Client: The target is chloroplastic translation initiation factor IF-1 from Lamiales.

Target sequence: MTEQKWIHEGLITESLPNGMFRVQLDNGDVVLGYISGKIRRSFIRILPGDKVKIEGSRYDSTRGRIIYRLPKKDSKDSKKDSKDSKKDSKD

Starting minibinder: GRLSYAELGRLNNRAMREAEAEIRRRAARGEVVTEEYEDRVYDEAFDRIIRIVLRLERERAAAQ

Computed backbone of the complex, before any changes:
């Protein structure tokens, strides 16, 4: 059985210095999170209003590590981009 | 309760400086510094600071 810590979804409510944030989890709890090195090196900006995945400890649910920024929009914009990729049959 | 933005900034800056100093010490010993190692050092430093922050916020709430 894979030993995986809790991964929660949360909403960024407050931006703090140096890659820290307050995150409201789906269960209503507010935790203190810090961005992972992967996010830091990828120059991903995280702002209030963004949704994230945060990895928490089973023994300390008041803090966590932000591991992924979720898409803010779930619209079909990416589907539009791929819609007309097929036939270039026009002469 | 909550620590102020300035208090959090000072603690977060301390975590960054502690991580940087640890990485410099490893390099000064002639040891390899990989991205994985840097990630562990930064993770540990921030984890330490976050525990301090949460403890202080809890103590401030209890003192009310």

Consultant: Every structure and verdict on binding here is a computed prediction, not a measurement.

Client: What does F46M, in the binder's second helix, do?

Consultant: It ranks far better and becomes the parent sequence. Phe46 lies against the target's Met20 and Tyr34, while Met46 keeps the Tyr34 contact. Binder Leu8 now reaches target Met20, binder Asp39 meets target Gly37, and binder Asn12 switches its hydrogen bond from the target's Pro17 backbone to Asn18. A flexible hydrophobic chain may let the helices settle where a rigid ring does not.

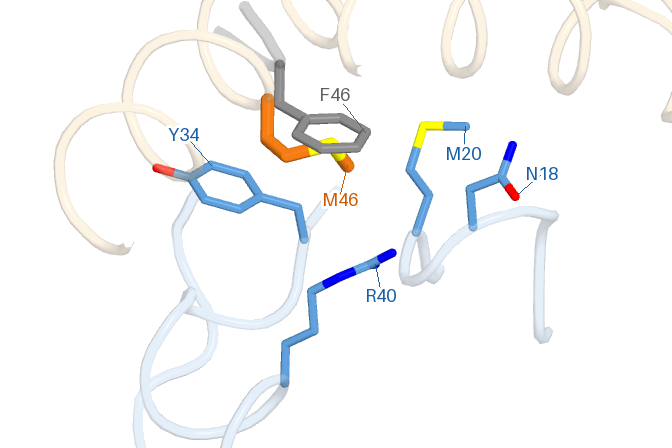
F46M, with the old side chain gray, the new one orange, and target Asn18, Met20, Tyr34 and Arg40 blue. Here and below, any dashes link polar atoms that lie close in one sampled model; the text counts only contacts that most of the models share.

Client: How about L8W, in the first helix?

Consultant: This variant ranks far worse. Trp8 keeps leucine's contacts with target Leu16, Pro17 and Met20 and adds Leu32. However, binder Asn12 returns to its earlier hydrogen bond, and binder Tyr42 leaves target Ser36 and Gly37. The bulky indole may gain local contact at the expense of the overall fit.

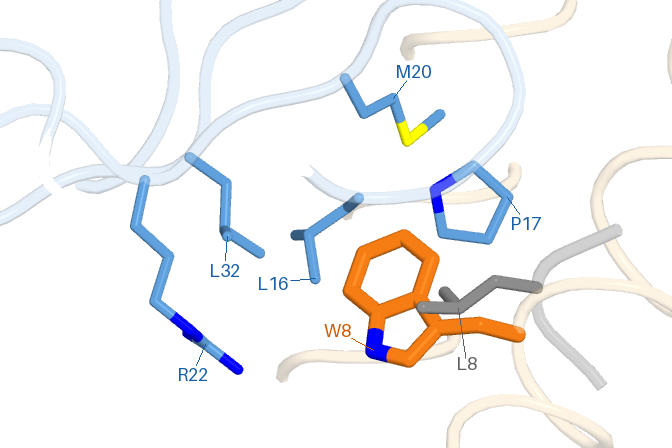
L8W beside target Leu16, Pro17, Met20 and Leu32.

Client: And Y5K/G9N/E35R/M46Q, across both helices?

Consultant: Together they are predicted to be harmful. Tyr5 rests on target Leu16 and Pro17, whereas Lys5 only grazes Pro17. Arg35 replaces a salt bridge to target Arg41 with a like-charge pairing. Gln46 still meets target Tyr34 and adds a hydrogen bond to the Asn18 backbone, while Asn9 makes little contact. Repulsion and lost packing are plausible causes, but no substitution is isolated.

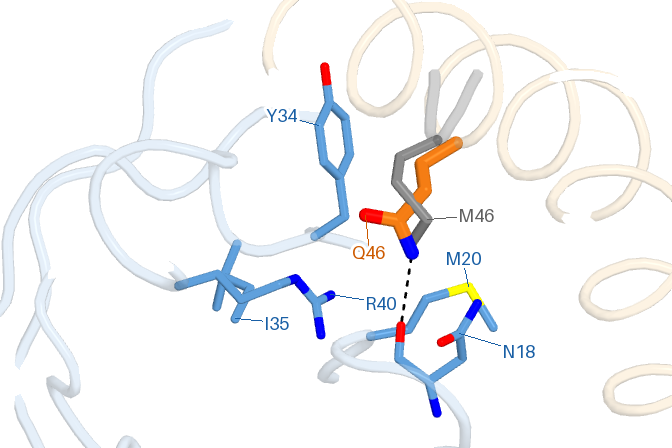
M46Q with target Asn18, Met20 and Tyr34.

Client: What happens with I50L, in the second helix?

Consultant: The ranking hardly moves, so Ile50 stays. Both isomers touch target Met20, Leu32, Tyr34 and Arg63. Leucine adds Gly33, while binder Tyr42 loses target Ser36. This largely hydrophobic patch seems to accept either shape.

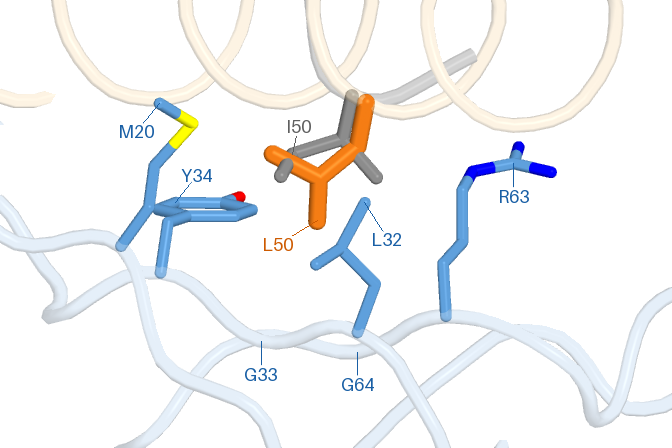
I50L among target Met20, Leu32, Gly33, Tyr34 and Arg63.

Client: What about E57P, further along that helix?

Consultant: It is predicted to be very harmful. Glu57 forms a salt bridge with target Arg22, and with proline the binder cannot be placed reliably. Proline both removes the charge and tends to disrupt helices, so either could contribute.

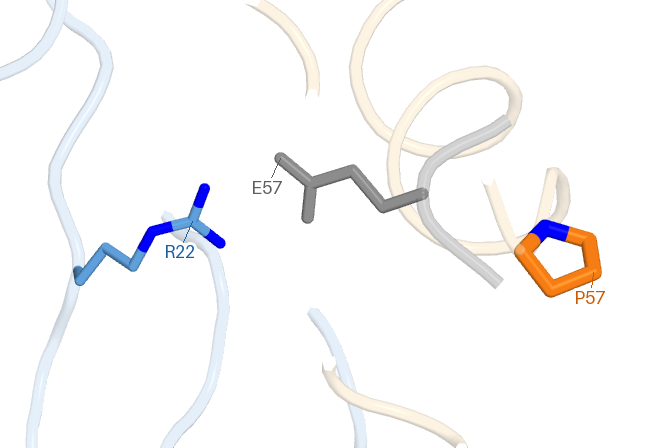
E57P superimposed on the parent sequence's pose, near target Arg22.

Client: How does N12Y, in the first helix, fare?

Consultant: It ranks better and is carried forward. Tyr12 gives up asparagine's hydrogen bond to target Asn18 but still lies against that residue. The ring may offer a broader surface, although some packing disappears elsewhere, including binder Leu8 against target Leu16. The contacts do not clearly explain the gain.

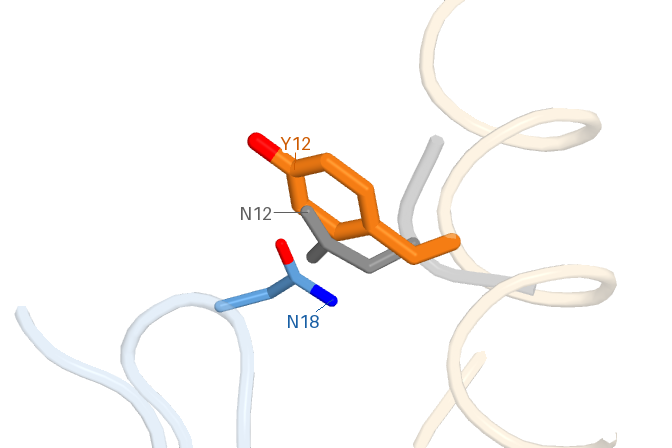
N12Y next to target Asn18.

Client: What comes of L8F/E35L/E57D/R58L, involving both helices?

Consultant: That combination ranks far worse, with no dependable bound arrangement. In the parent sequence, Leu8 touches target Pro17 and Met20, Glu35 and Glu57 pair with target Arg41 and Arg22 respectively, and Arg58 has no stable partner. Enlarging the leucine while removing one acid and shortening another could disturb several places at once.

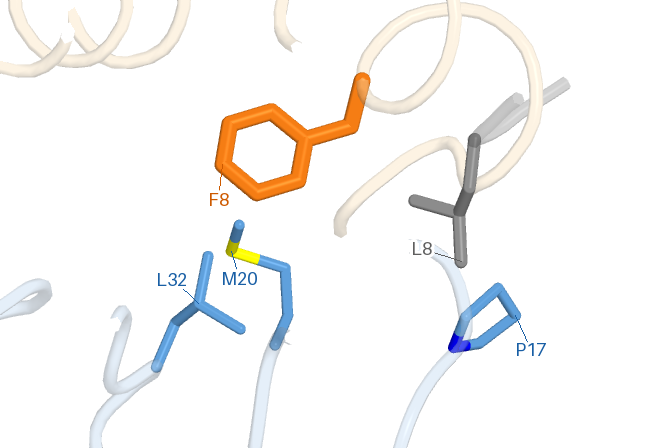
L8F with target Pro17, Met20 and Leu32.

Client: And I50D/R51G/L54V/R58K, all in the second helix?

Consultant: These are predicted to be very harmful, and the binder's placement becomes uncertain. Ile50 and Leu54 normally cover the target around Leu32 and Arg63, with binder Arg51 also against Arg63. Aspartate would put a charge into that packing, valine has less reach than leucine, and glycine can loosen a helix. Their effects cannot be separated here.

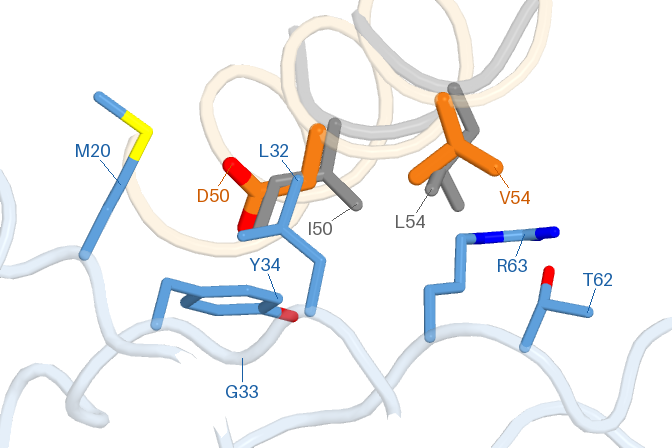
I50D and L54V overlaid on the parent sequence's pose, with target Met20, Leu32, Tyr34, Thr62 and Arg63.

Client: What about R2I/L8K/E38A/L54F, spanning the opening loop and both helices?

Consultant: The variant ranks far worse and yields no trustworthy complex. It removes the charges that pair Arg2 with target Glu14 and Glu38 with target Arg41. It also puts a charge where Leu8 meets target Pro17 and Met20, and a ring where Leu54 fits against target Leu32, Thr62 and Arg63. Any of these might matter.

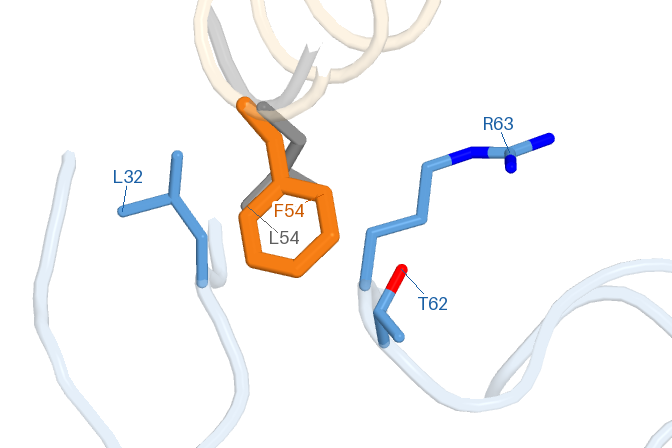
L54F placed on the parent sequence's pose, beside target Leu32, Thr62 and Arg63.

Client: What does E57Y do in the second helix?

Consultant: Tyrosine there ranks far worse. The salt bridge to target Arg22 goes, and Tyr57 finds no lasting contact in exchange. Binder Glu38 also loses its bridge to target Arg41. Since tyrosine is much easier on a helix than proline, this points toward the charge pair itself.

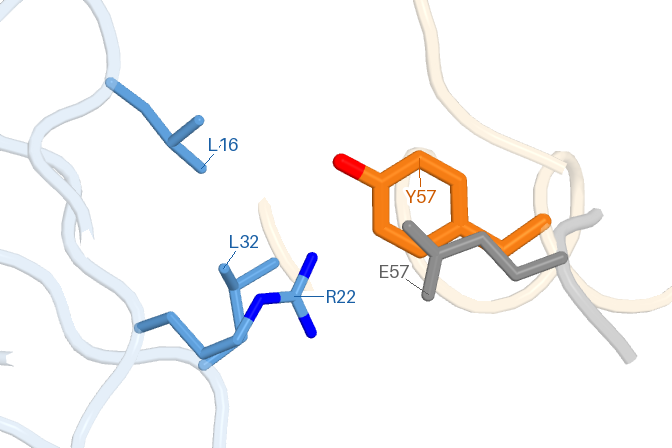
E57Y with target Leu16, Arg22 and Leu32.

Client: And E57D by itself?

Consultant: It too is predicted to be very harmful. Asp57 keeps the negative charge but is one methylene shorter and scarcely reaches target Arg22. New packing of binder Arg2 on target Arg22, and binder Tyr42 on target Arg40, does not compensate. The position appears to need glutamate's length as well as its charge.

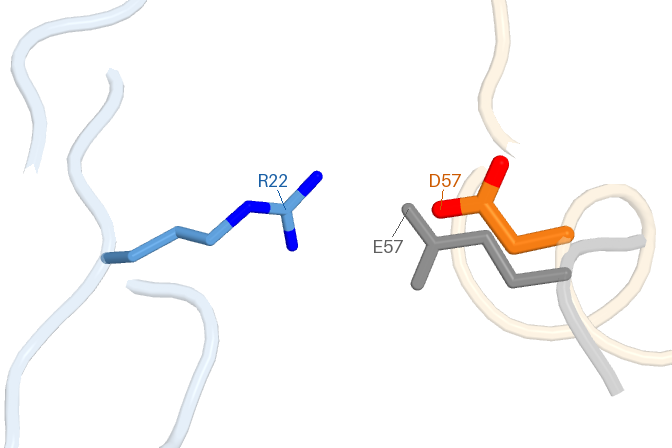
E57D near target Arg22.

Client: How does Y5Q, in the first helix, compare?

Consultant: It is predicted to be harmless, with no real gain, so Tyr5 remains. Glutamine lies against target Pro17 just as tyrosine does, suggesting that this contact does not require an aromatic ring.

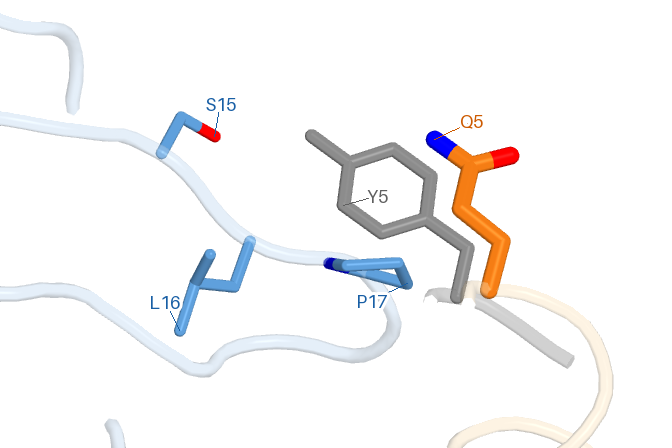
Y5Q alongside target Ser15, Leu16 and Pro17.

Client: What about R51Y, in the second helix?

Consultant: It ranks about level with the parent sequence and is not kept. Arg51 sits against target Arg63 despite their shared positive charge. Tyr51 preserves the contact without that charge, so the apparent repulsion may cost little.

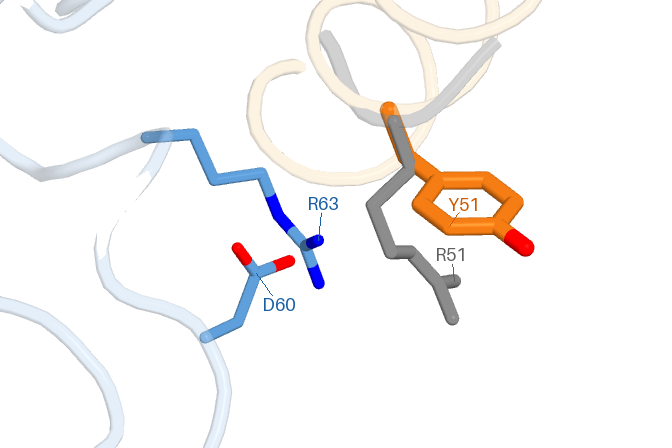
R51Y with target Asp60 and Arg63.

Client: And R2K/G9Q/E35D/M46F, across the opening loop and both helices?

Consultant: This set ranks far worse. Lys2 preserves the bridge to target Glu14 and Gln9 makes only glancing contact, but Asp35 loses the bridge to target Arg41. Phe46 touches target Met20 and Tyr34, as Met46 does in the current parent sequence. Nearby, binder Asp43 loses hydrogen bonds to target Tyr34 and Gly37 and its packing against Arg65. The earlier F46M result makes the ring a suspect, though it is not isolated here.

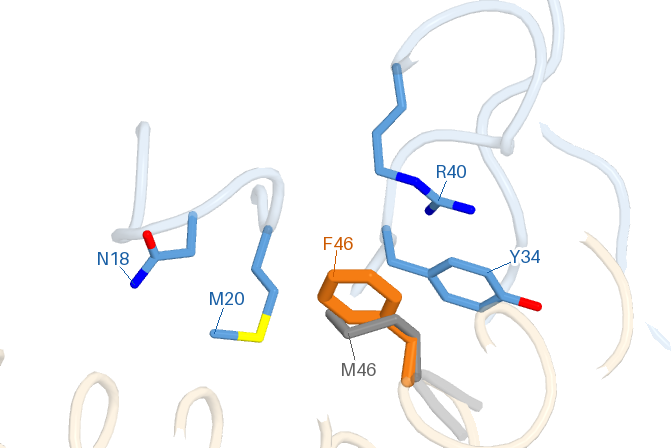
M46F among target Asn18, Met20, Tyr34 and Arg40.

Client: What happens with R2E, in the opening loop?

Consultant: The charge reversal ranks worse. Arg2 pairs with target Glu14 while sitting near target Arg22. Glu2 instead puts an acid beside that glutamate, and binder Glu38 loses its bridge to target Arg41. Attraction to Glu14 seems to outweigh the nearby positive charge.

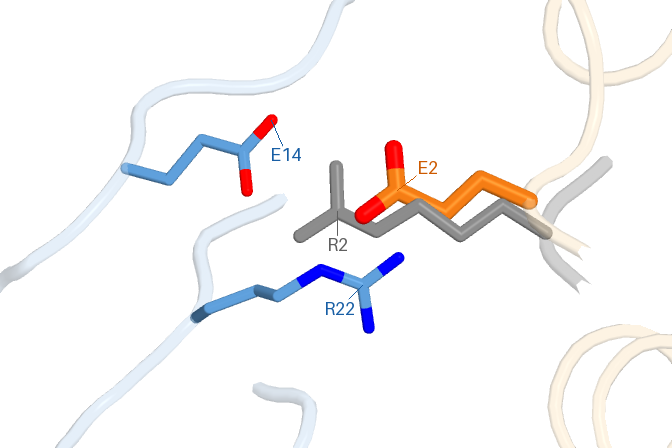
R2E with target Glu14 and Arg22.

Client: How about V32P, in the loop between the binder's helices?

Consultant: It is predicted to be helpful and joins the parent sequence. Neither valine nor proline makes a stable target contact there, but binder Tyr42 gains packing against target Ser36, Gly37 and Arg40. Proline restricts the backbone, so it may act indirectly by positioning the second helix.

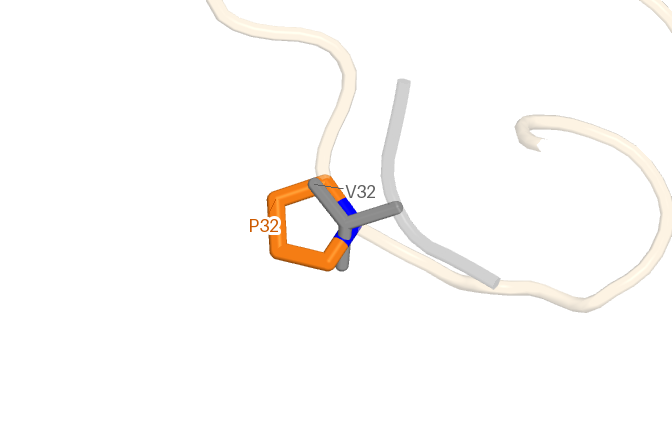
V32P, with no target residue close enough to be drawn.

Client: What does M46F do on its own at this point?

Consultant: It ranks far worse. Met46 nestles against target Met20 and Tyr34, whereas the phenylalanine variant has no reliable docking position. This single substitution mirrors F46M and supports the inference that the site suits a slender, adaptable hydrophobic chain.

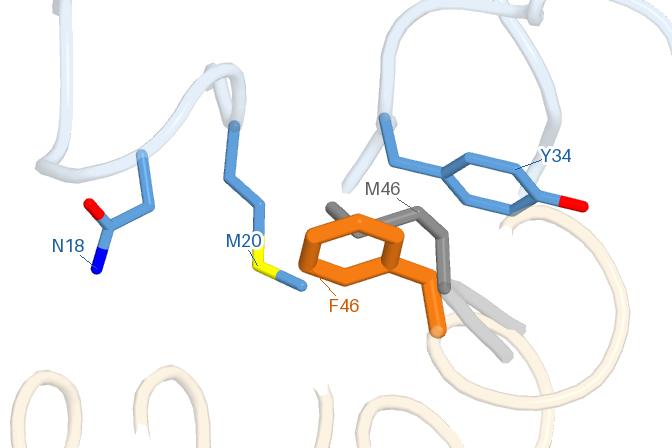
M46F beside target Asn18, Met20 and Tyr34.

Client: And G9N/E35P/I49L/I50V, across both helices?

Consultant: The variant ranks better, and all four substitutions are carried forward. Asn9 hydrogen-bonds to target Asn18, which glycine only brushes, and Leu49 sits more fully against target Met20 than isoleucine does. Val50 retains the target's Met20, Leu32, Tyr34 and Arg63. Pro35 largely lets go of target Arg41, and binder Tyr42 and Asp43 shed some contacts. The gains at 9 and 49 may outweigh those losses, but neither is isolated, and G9N also appears in an earlier variant that ranks worse.

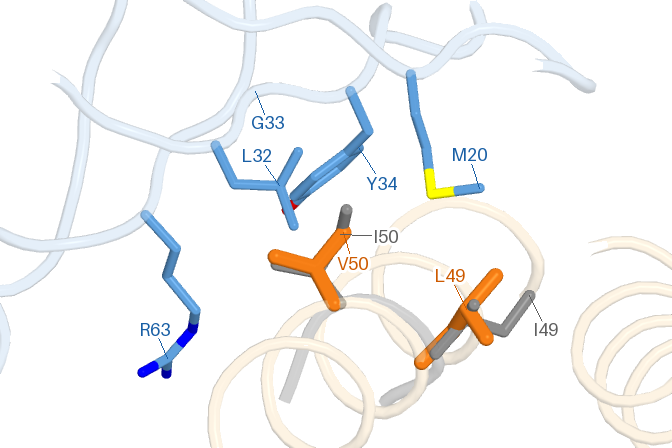
I50V and I49L with target Met20, Leu32, Tyr34 and Arg63.

Client: What about Y5F/P35A/D43N/L54F, also across both helices?

Consultant: Together they are predicted to be very harmful. Phe5 and Ala35 change little in their contacts. Asn43 keeps the hydrogen bond to the target's Gly37 backbone but, being neutral, loses the salt bridge to Arg65. Phe54 touches only target Thr62, giving up Leu32 and Arg63. Either loss could be responsible, and new contacts from binder Arg2 and Tyr42 do not rescue the variant.

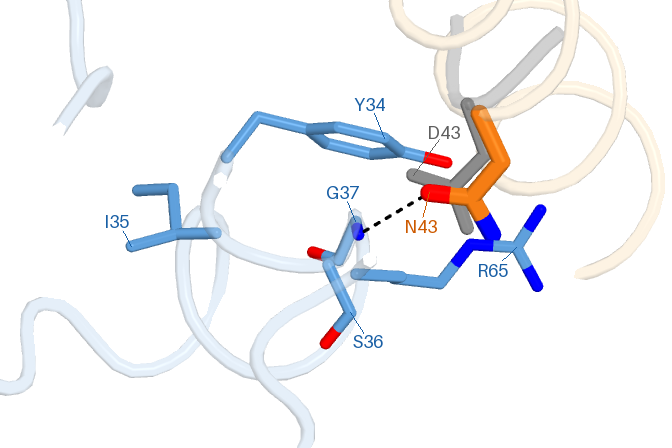
D43N with target Tyr34, Ser36, Gly37 and Arg65.

Client: Which design comes out best overall?

Consultant: The one carrying G9N/N12Y/V32P/E35P/F46M/I49L/I50V. It ranks far better than the start, and its interface is predicted with confidence.

Final sequence: GRLSYAELNRLYNRAMREAEAEIRRRAARGEPVTPEYEDRVYDEAMDRLVRIVLRLERERAAAQ

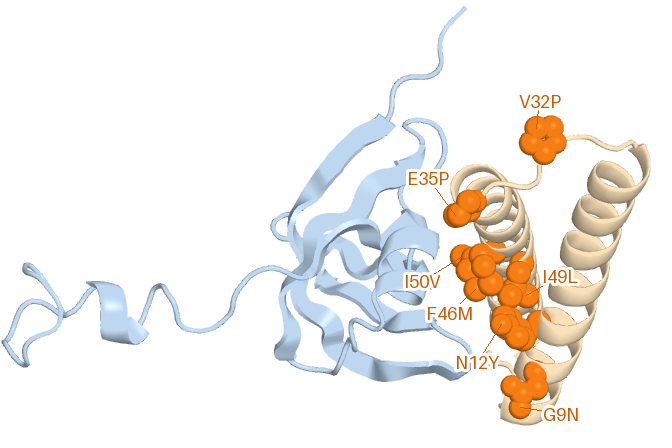
The whole final complex, with the target pale blue, the binder pale orange, and side chains that differ from the start as orange spheres.

Client: So what does this target want from a binder?

Consultant: The predictions favor moderately sized, nonaromatic hydrophobic side chains over the target's Pro17, Met20, Leu32 and Tyr34. The binder supplies Leu8, Met46, Leu49, Val50, Val53 and Leu54. The clearest preferences are methionine over phenylalanine at 46 and leucine over tryptophan at 8, while position 50 accommodates several aliphatic shapes.

Around that patch, they favor acids that reach the target's arginines: binder Asp39 to Arg41, Asp43 to Arg65, Asp47 to Arg63 and Glu57 to Arg22. The Glu57 pairing is best supported, since even aspartate ranks far worse. Binder position 2 suits a positive charge facing target Glu14. Binder Tyr12, against target Asn18, and Pro32 in the loop each help individually, while positions 5 and 51 allow some freedom.

The predictions argue against bulky rings at 8 and 46, an acid at 2, and replacing Glu57. Charges at 8 or 50, phenylalanine at 54 and a neutral residue at 43 also look risky, although that evidence comes only from combined substitutions.